# Mutational analysis of a minibinder against an XRE family regulator

The target was an XRE family transcriptional regulator from Bifidobacteriaceae.

Target sequence: MSNLDYNLPEPTKAQLEYARYLSRFQAPRERRTLFARTESDIAAAFREETANHSWNADDLASQAGIDPRFADALLQRGEAPIEAVFSAADALGIDIAALPLSSLGNTR

Starting binder sequence: SDEKIIKVFEELGLEFAVNIYLYAEKNGYSEEKLKKLLRRQANSAAARVAPQLFEMGVENPEEVLTDEMKDKAVDRLLEKAEEKASQ

Structure prediction before any mutation:
């Protein structure tokens, strides 16, 4: 039994009805929604989607148009400048619903 | 109405918008650059807003989630994020 089974919410009624709406029009696949509370949540989600695309970190950087160091930081620590986070999310098809300020590569 | 749609964007996006605002303030971003970030958030969030609008009786949510509507949502998110951050 994995912790992922306990962290996957059941679809809401609204989500199910909207899915039914989309099926009538053969709309493009919905983006993955990410509710991240910690840097670890960010890193895990971005690694999973990067793997789903069969990319390594350099591939993510190239596809997102970001510095390879930011791609690496995002995948390893869940931290990057906000523009890099948005660009990586766009490349991976991730819709960020919540993200902690600490993940946005604030100053040190 | 526009207000009802804008309120859905606010309800679903304010938490992240506050953090975007704080990040922009810390890093010295102009209002123009901050609004661009909030617009990227609004574009992405449309996928979460649409089911809510459908539940509220909007038959074709995609038709009301126009660029103009998203720009209005960005203005509201900026106003509320600035207000919340100053508390």
């Amino acid at each position: 039994m994995s912790n992922l089974d306990y962290n996957l919410p059941e679809p809401t009624k609204a989500q199910l009805e909207y899915a039914r709406y989309l099926s009538r029009f053969q709309a493009p696949r919905e983006r993955r929604t990410l509710f991240a509370r910690t840097e670890s949540d960010i890193a895990a989600a971005f690694r999973e989607e990067t793997a789903n695309h069969s990319w390594n970190a350099d591939d993510l950087a190239s596809q997102a148009g970001i510095d390879p160091r930011f791609a690496d930081a995002l995948l390893q620590r869940g931290e990057a400048p906000i523009e890099a986070v948005f660009s990586a999310a766009d490349a991976l098809g991730i819709d960020i619903a919540a993200l902690p300020l600490s993940s946005l590569g604030n100053t040190r | 109405s526009d207000e009802k749609i804008i309120k859905v964007f606010e309800e679903l996006g304010l938490e992240f918008a506050v953090n975007i605002y704080l990040y922009a303030e810390k890093n010295g971003y102009s209002e123009e650059k901050l609004k661009k970030l909030l617009r990227r958030q609004a574009n992405s969030a449309a996928a979460r807003v649409a089911p809510q609008l459908f539940e509220m009786g909007v038959e074709n949510p995609e038709e009301v989630l126009t660029d103009e509507m998203k720009d209005k949502a960005v203005d509201r998110l900026l106003e509320k994020a600035e207000e919340k951050a100053s508390q």

All structures and binding outcomes described here were computed, and none was measured in an experiment.

## Helix 2 and the target strand around Asp95

The first mutant combined Asn19Gln, Leu22Met and Arg48His in the binder and ranked far lower than the starting design, which remained the incumbent. Originally, binder Asn19 hydrogen-bonded to the backbone of target Leu99, Leu22 grazed target Leu101, and Arg48 lay against target Thr33 and Ala97 while forming a salt bridge with Asp95. A shorter, mostly neutral histidine would probably lose that bridge, but the mutant could not be placed reliably on the target.

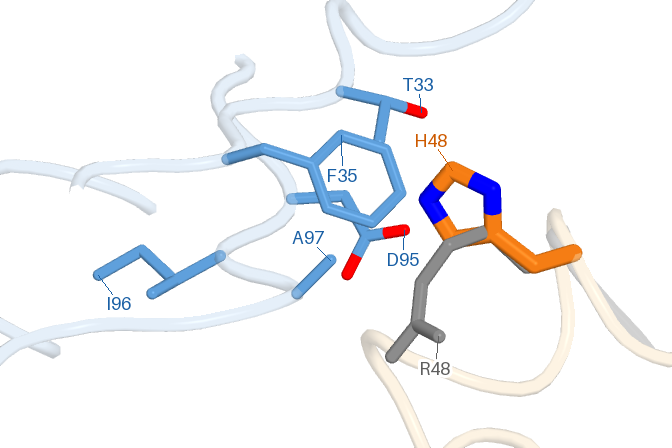
Arg48His overlaid on the earlier pose, with the old side chain in gray, the new one in orange, and target residues including Thr33, Asp95 and Ala97 in blue. In every panel, a dashed line is a polar contact in that particular model; the text follows the consensus of the predictions, so the two can differ.

Leu22Glu with Ala47Asn was predicted to bind much more weakly. Both original residues made only marginal contacts, binder Leu22 with target Leu101 and binder Ala47 with target Asp95. Placing a charge beside a target leucine may have been costly, although no dependable complex emerged to show which mutation was responsible.

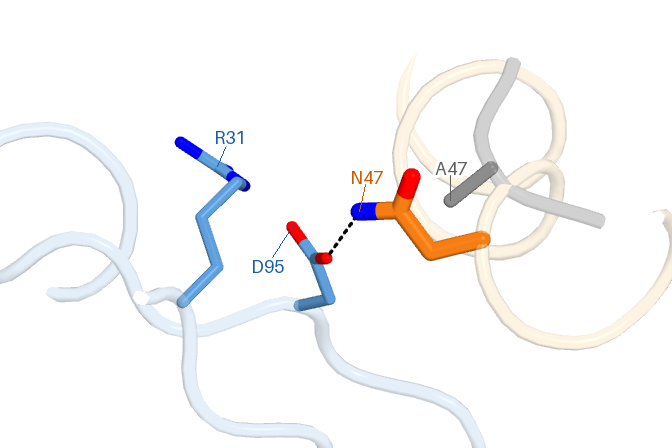
Ala47Asn beside target Arg31 and Asp95.

Pairing Lys33Arg with Arg48Ile made the design far less likely to bind, by the model. Both positions had supplied salt bridges, from binder Lys33 to target Glu83 and from binder Arg48 to target Asp95. Arginine could preserve the first, whereas isoleucine could not preserve the second. This pointed tentatively to position 48, though the mutant's binding mode was unresolved.

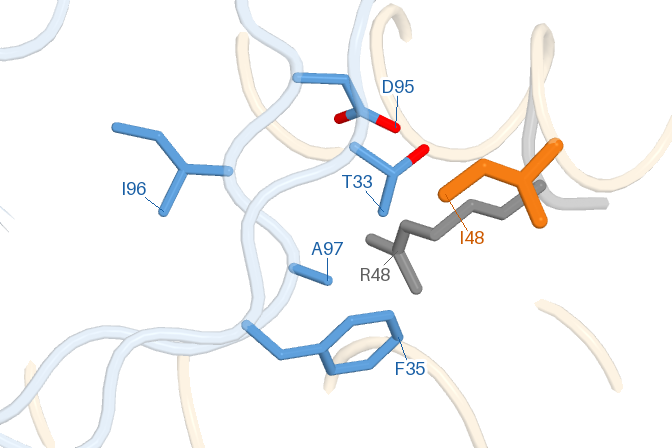
Arg48Ile overlaid on the earlier pose, near target Thr33, Phe35, Asp95 and Ala97.

Lys33Arg, Ala42Val and Ala47Asn together were expected to enhance affinity greatly, and this mutant became the incumbent. Binder Arg33 kept the salt bridge to target Glu83, while Val42, like the alanine before it, made no persistent target contact. Binder Asn47 rested against target Asp95 and gave it a hydrogen bond, which an alanine side chain cannot do, and binder Ser44 also settled against that aspartate. These gains apparently outweighed the contacts lost between binder Asn19, Ile20 and Leu37 and target Leu99, Ile82 and Phe86, respectively. No single mutation could be credited, but the result cast suspicion on Leu22Glu and Arg48Ile in the preceding pairs.

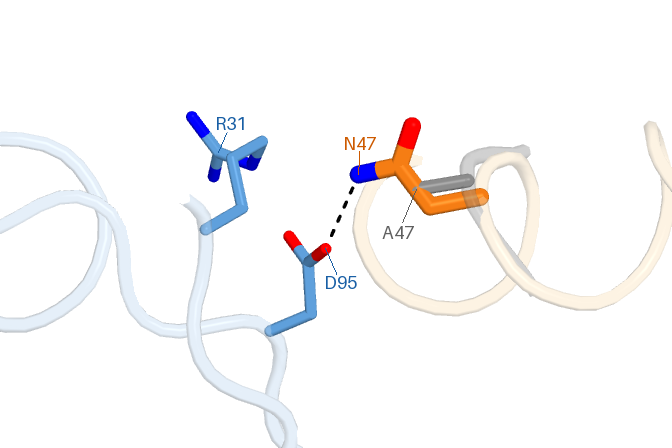
Ala47Asn shown with target Arg31 and Asp95.

## The Phe86 patch and the Tyr21 flank

The mutant carrying Gln41Leu and Asn60Lys was predicted to bind more tightly, and both mutations were carried forward. Binder position 41 only brushed target Phe86 before and after the change. In the binder loop, Lys60 gave up the hydrogen bond that Asn60 had made to target Tyr21, and binder Glu62 formed one instead. This exchange of partners did not clearly explain the gain.

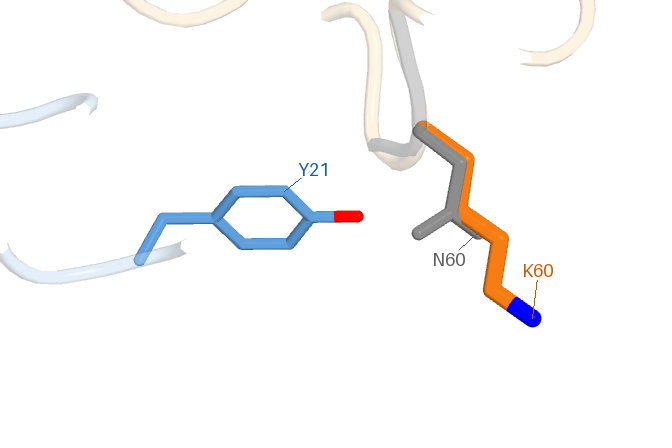
Asn60Lys next to target Tyr21.

Phe16Trp, Tyr29Trp and Leu37Arg were jointly predicted to be severely damaging. In the incumbent, binder Phe16 on helix 1 nestled among target Phe86, Ile96, Ala97, Ala98 and Leu99. Binder Leu37 leaned on target Ile82 and Glu83, and binder Tyr29 made only glancing contacts. The mutant had no reliable docked structure, but a bulkier ring in the hydrophobic pocket or a charge beside target Ile82 could each have disturbed the fit.

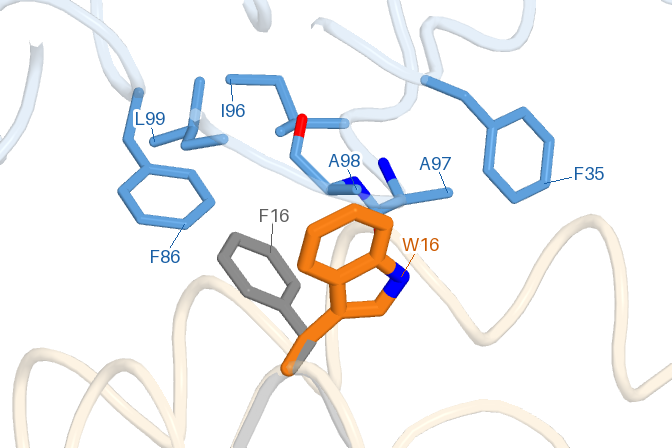
Phe16Trp overlaid on the earlier pose, among target Phe35, Phe86 and Ile96 through Leu99.

Phe16Tyr with Gln52Met ranked far below the incumbent. Binder Gln52 had scarcely reached target Ala14, so the well-enclosed Phe16 seemed the more sensitive site. Tyrosine adds a hydroxyl that is costly to bury without a hydrogen-bond partner. That explanation remained an inference, as the mutant's position on the target was uncertain.

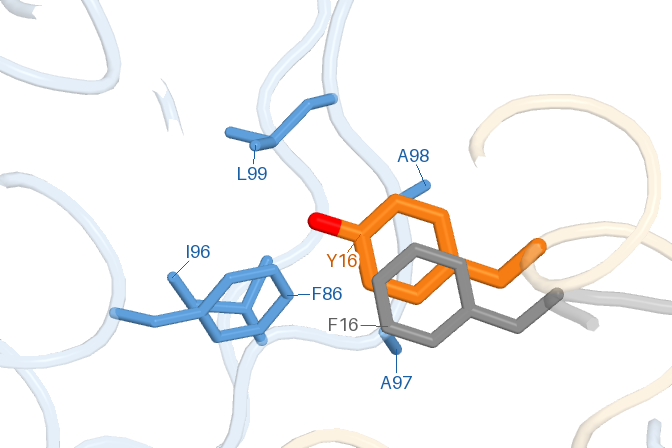
Phe16Tyr with target Phe86 and Ile96 through Leu99.

The combination of Tyr23Met and Arg40Val was expected to reduce affinity. Binder Tyr23 had covered target Ile82 and Leu104 and hydrogen-bonded to Thr107, whereas Met23 met target Leu4 in a shifted pose. Binder Val40 lay against target Glu83 and Phe86 but lacked the arginine's hydrogen bond to Ser87 and salt bridge to Asp90. Elsewhere, binder Phe16 traded target Leu99 for Tyr6, and binder Tyr29 gained contacts with target Ile82 and Leu104. The new contacts apparently did not make up for those lost.

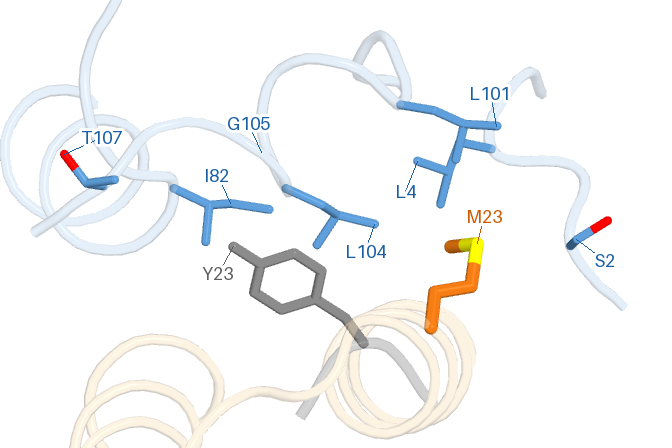
Tyr23Met with target residues including Leu4, Ile82, Leu104 and Thr107.

With Leu37Met and Arg40His, the binder was predicted to bind far more weakly. Its Met37 retained contact with target Ile82 but not Glu83, and its His40 stayed against target Phe86 without engaging Ser87 or Asp90. As with valine, contact with the aromatic ring survived while the polar bonds disappeared, suggesting that arginine's reach and charged tip mattered at position 40.

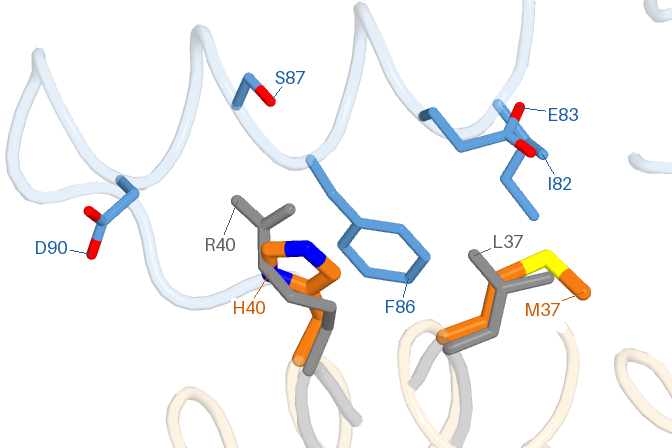
Leu37Met and Arg40His with target Ile82, Glu83, Phe86, Ser87 and Asp90.

Arg33Glu plus Phe54His left the design much less likely to bind, by the model. Reversing the charge at binder position 33 removed the salt bridge to target Glu83 and probably introduced repulsion. Binder Phe54 had lain across target Glu17, Tyr18 and Tyr21, but the smaller, more polar histidine held no lasting contact. The binder also shifted, and its Asn47 lost the hydrogen bond to target Asp95. Either mutation could have driven the decline.

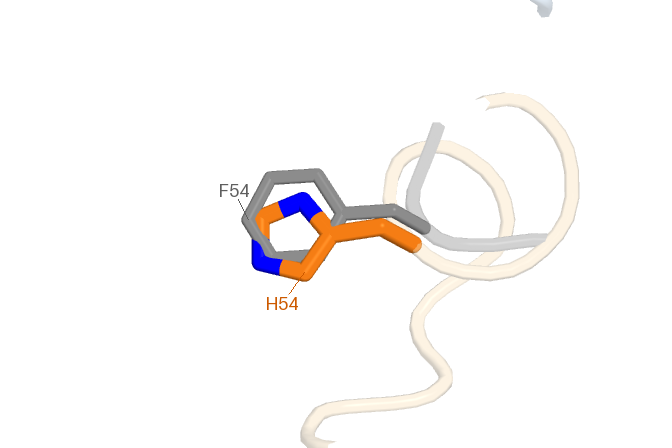
Phe54His with the old binder overlaid on the new pose, and no target residue near enough to be drawn.

Phe16Met combined with Arg48Leu was expected to reduce affinity sharply. In this incumbent, binder Arg48 only skimmed target Gln15, Thr33 and Ala97, while binder Phe16 still filled the pocket beside target Phe86. Flexible methionine may have been a poor substitute for a flat ring, or the lost positive charge may have mattered. No trustworthy arrangement of the two chains was obtained.

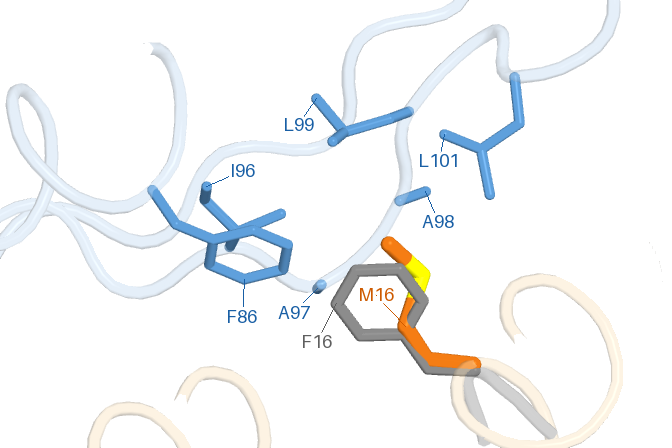
Phe16Met among target Phe86, Ile96 through Leu99, and Leu101.

## The target's C-terminal loop and the Ile82 helix

Asn27Met with Tyr29Phe was predicted to be advantageous, and the mutant replaced the incumbent. Binder Asn27, on helix 1, had hardly reached target Arg108, whereas the longer methionine lay against target Asn106. Binder Phe29 kept only a light touch on target Ile82, and binder Ile20 gained contact with target Leu101. A less polar surface may have suited this edge of the site, although the two mutations were not tested separately.

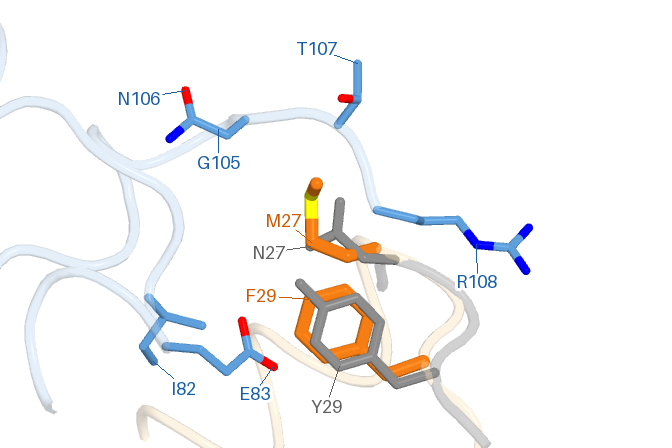
Asn27Met and Tyr29Phe with target Ile82, Glu83 and Gly105 through Arg108.

Leu37Asn and Glu62Ala together ranked much lower than the new incumbent. Binder Asn37 kept the contacts with target Ile82 and Glu83 and added a hydrogen bond to the latter, while binder Ala62 lost the bond to target Tyr21. The pose moved, taking binder Ile20 from target Leu101 to Ile82 and loosening binder Ser44 from target Asp95. Burying a polar amide or releasing the loop may have cost more than the new contacts returned.

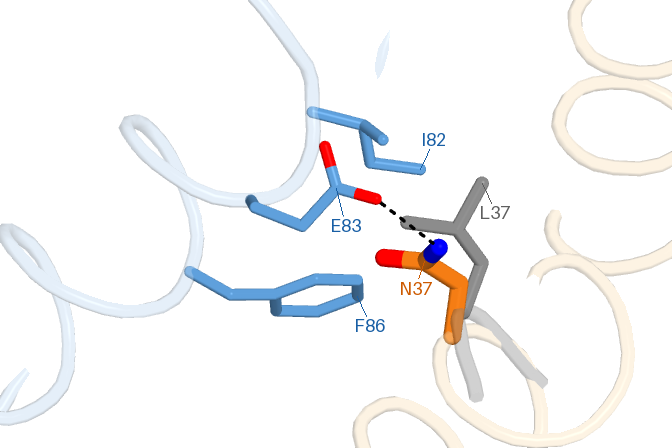
Leu37Asn beside target Ile82, Glu83 and Phe86.

The Arg40Lys and Arg48Glu mutant was predicted to bind much more weakly. It could not be docked with confidence, leaving only the old contacts as a guide. Lysine keeps the charge of binder Arg40 but lacks the branched guanidinium group that engaged both target Ser87 and Asp90. Glutamate at binder position 48 may also have been repelled by target Asp95.

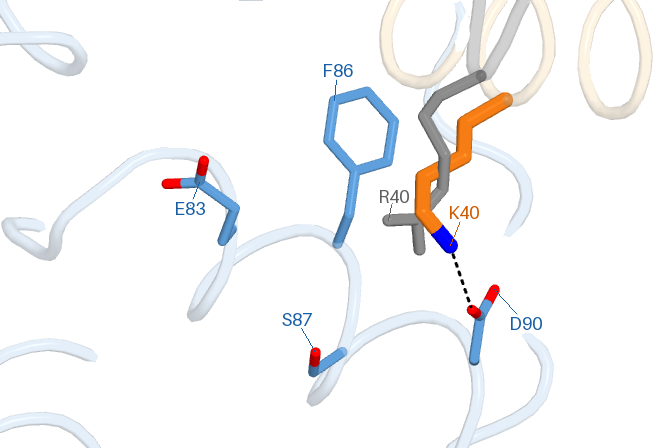
Arg40Lys with target Glu83, Phe86, Ser87 and Asp90.

Met27Leu with Glu59Asp was predicted to be tolerated, ranking about level with the incumbent, which was retained. Binder Leu27 grazed target Gly105 in place of the methionine's firmer contact with Asn106, and either acid at binder position 59 only brushed target Tyr21. The contact with target Asn106 therefore appeared dispensable.

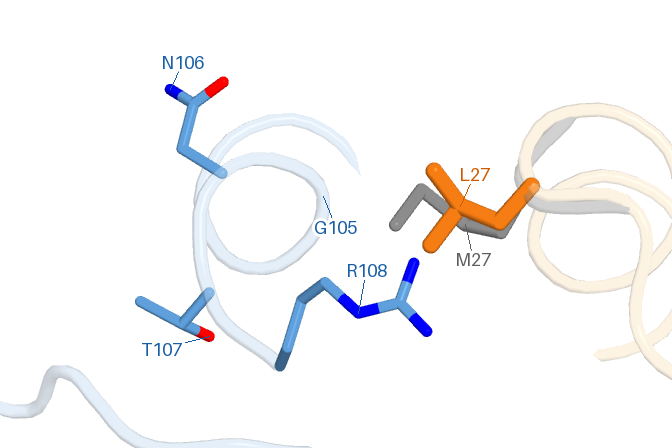
Met27Leu near target Gly105, Asn106, Thr107 and Arg108.

Introducing Phe29Leu and Leu37Ala made binding far less likely, by the model. Binder Phe29 had been at the fringe of target Ile82, while binder Leu37 sat firmly against that residue and Glu83. Shrinking both side chains plausibly removed hydrophobic cover from the target isoleucine, although the predicted complex was too uncertain to confirm this.

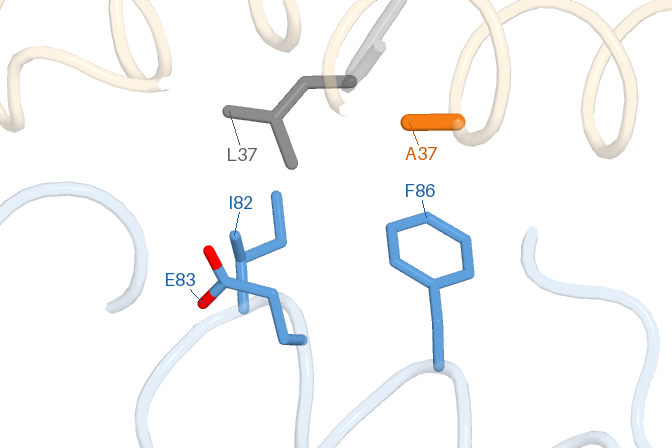
Leu37Ala with target Ile82, Glu83 and Phe86.

## Helix 1 and the target leucines

Glu15Gln together with Phe16Arg was predicted to be highly damaging. Binder Glu15 had no persistent target partner in the incumbent, whereas binder Phe16 was surrounded by target Phe86 and Ile96 through Leu99. A charge in that nonpolar pocket was the likelier cause, though the mutant yielded no well-defined binding mode.

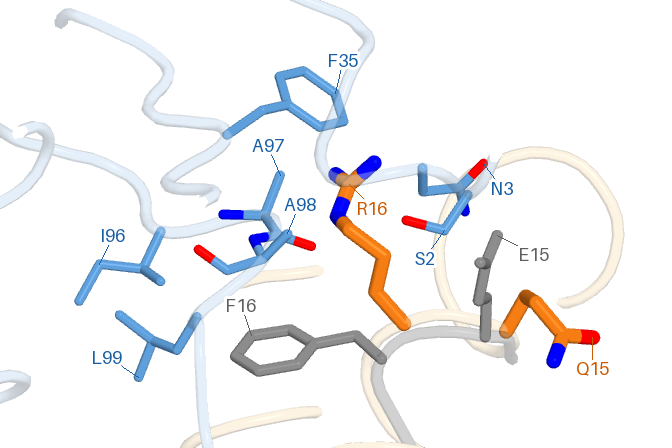
Phe16Arg and Glu15Gln overlaid on the earlier pose, with target Ser2, Asn3, Phe35 and Ile96 through Leu99.

Ile20Gln and Glu62Val were expected to reduce affinity substantially. Binder Ile20 had made a hydrophobic contact with target Leu101, for which polar glutamine is less suited. Valine at binder position 62 could not reproduce the glutamate's hydrogen bond to target Tyr21. Both mismatches may have contributed, but the new contacts could not be established.

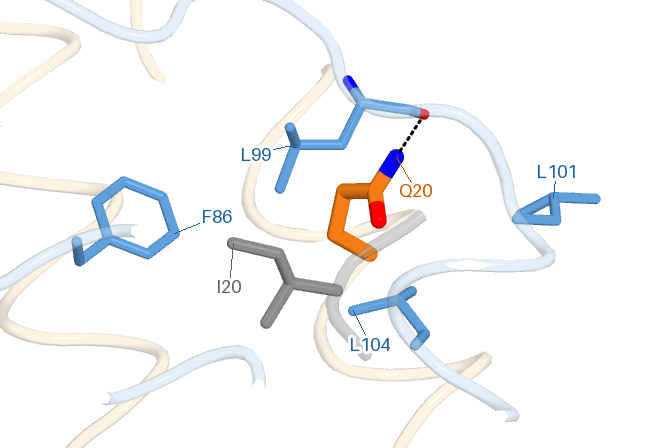
Ile20Gln among target Phe86, Leu99, Leu101 and Leu104.

Tyr23Gln paired with Arg48Trp ranked far lower than the incumbent. The ring of binder Tyr23 had spanned target Ile82, Leu101 and Leu104, a nonpolar surface that glutamine would probably cover poorly. Binder Arg48 had only light contacts with target Thr33, Phe35 and Ala97, where a rigid tryptophan may not have fitted. The mutant's placement was again unreliable.

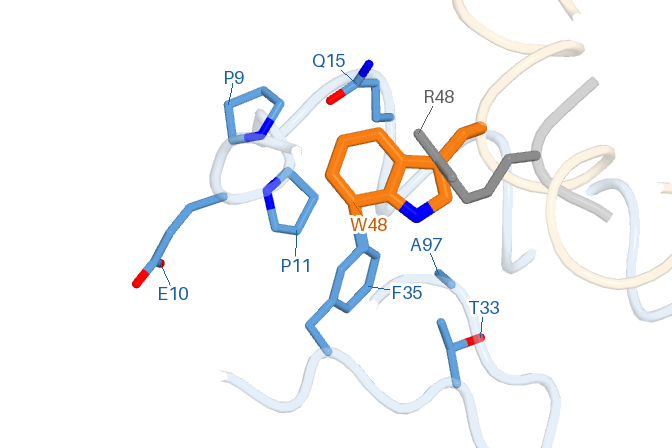
Arg48Trp with target residues including Gln15, Thr33, Phe35 and Ala97.

## The interface as a whole

The best design carried Asn27Met, Tyr29Phe, Lys33Arg, Gln41Leu, Ala42Val, Ala47Asn and Asn60Lys. It ranked far higher than the starting binder, and its interface was predicted with confidence.

Final binder sequence: SDEKIIKVFEELGLEFAVNIYLYAEKMGFSEERLKKLLRRLVNSAANRVAPQLFEMGVEKPEEVLTDEMKDKAVDRLLEKAEEKASQ

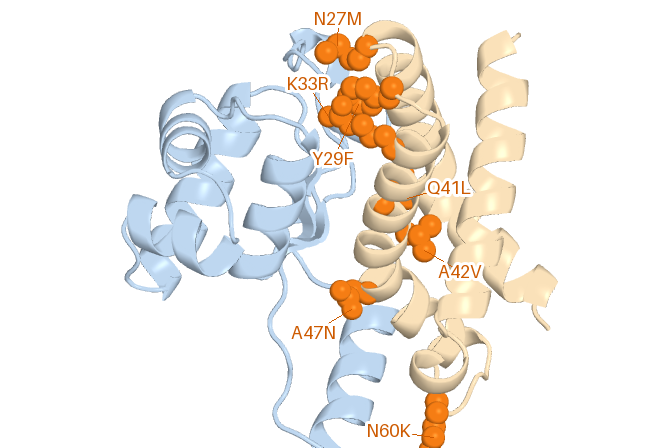
The whole final complex, with the target in pale blue, the binder in pale orange and the side chains that differ from the start as orange spheres.

The predictions favored a hydrophobic center built on binder Phe16, seated between target Phe86 and Ile96 through Leu99. Beside it, binder Ile20, Tyr23 and Leu37 supplied sizeable, largely nonpolar side chains to cover target Ile82, Leu101 and Leu104. Along helix 2, the preferred side chains complemented the target's acids: binder Arg33 paired with target Glu83, Arg40 with target Asp90 and Ser87, and Asn47 with target Asp95. At a second patch, binder Ala50, Pro51, Phe54 and Pro61 presented a nonpolar face to the target helix around Tyr18, and binder Glu62 hydrogen-bonded to target Tyr21. Binder positions 27 and 59 accepted conservative changes.

The predictions disfavored adding polarity or charge to the hydrophobic contacts, shrinking them, or removing the positive charges that faced target acids. Every mutant that replaced binder Phe16, Tyr23, Leu37, Arg40, Arg48 or Glu62 ranked lower, even though Arg48 made little direct contact in the later designs. Because mutations were always made in combination, these preferences were inferred from recurring patterns and were not established for any single residue.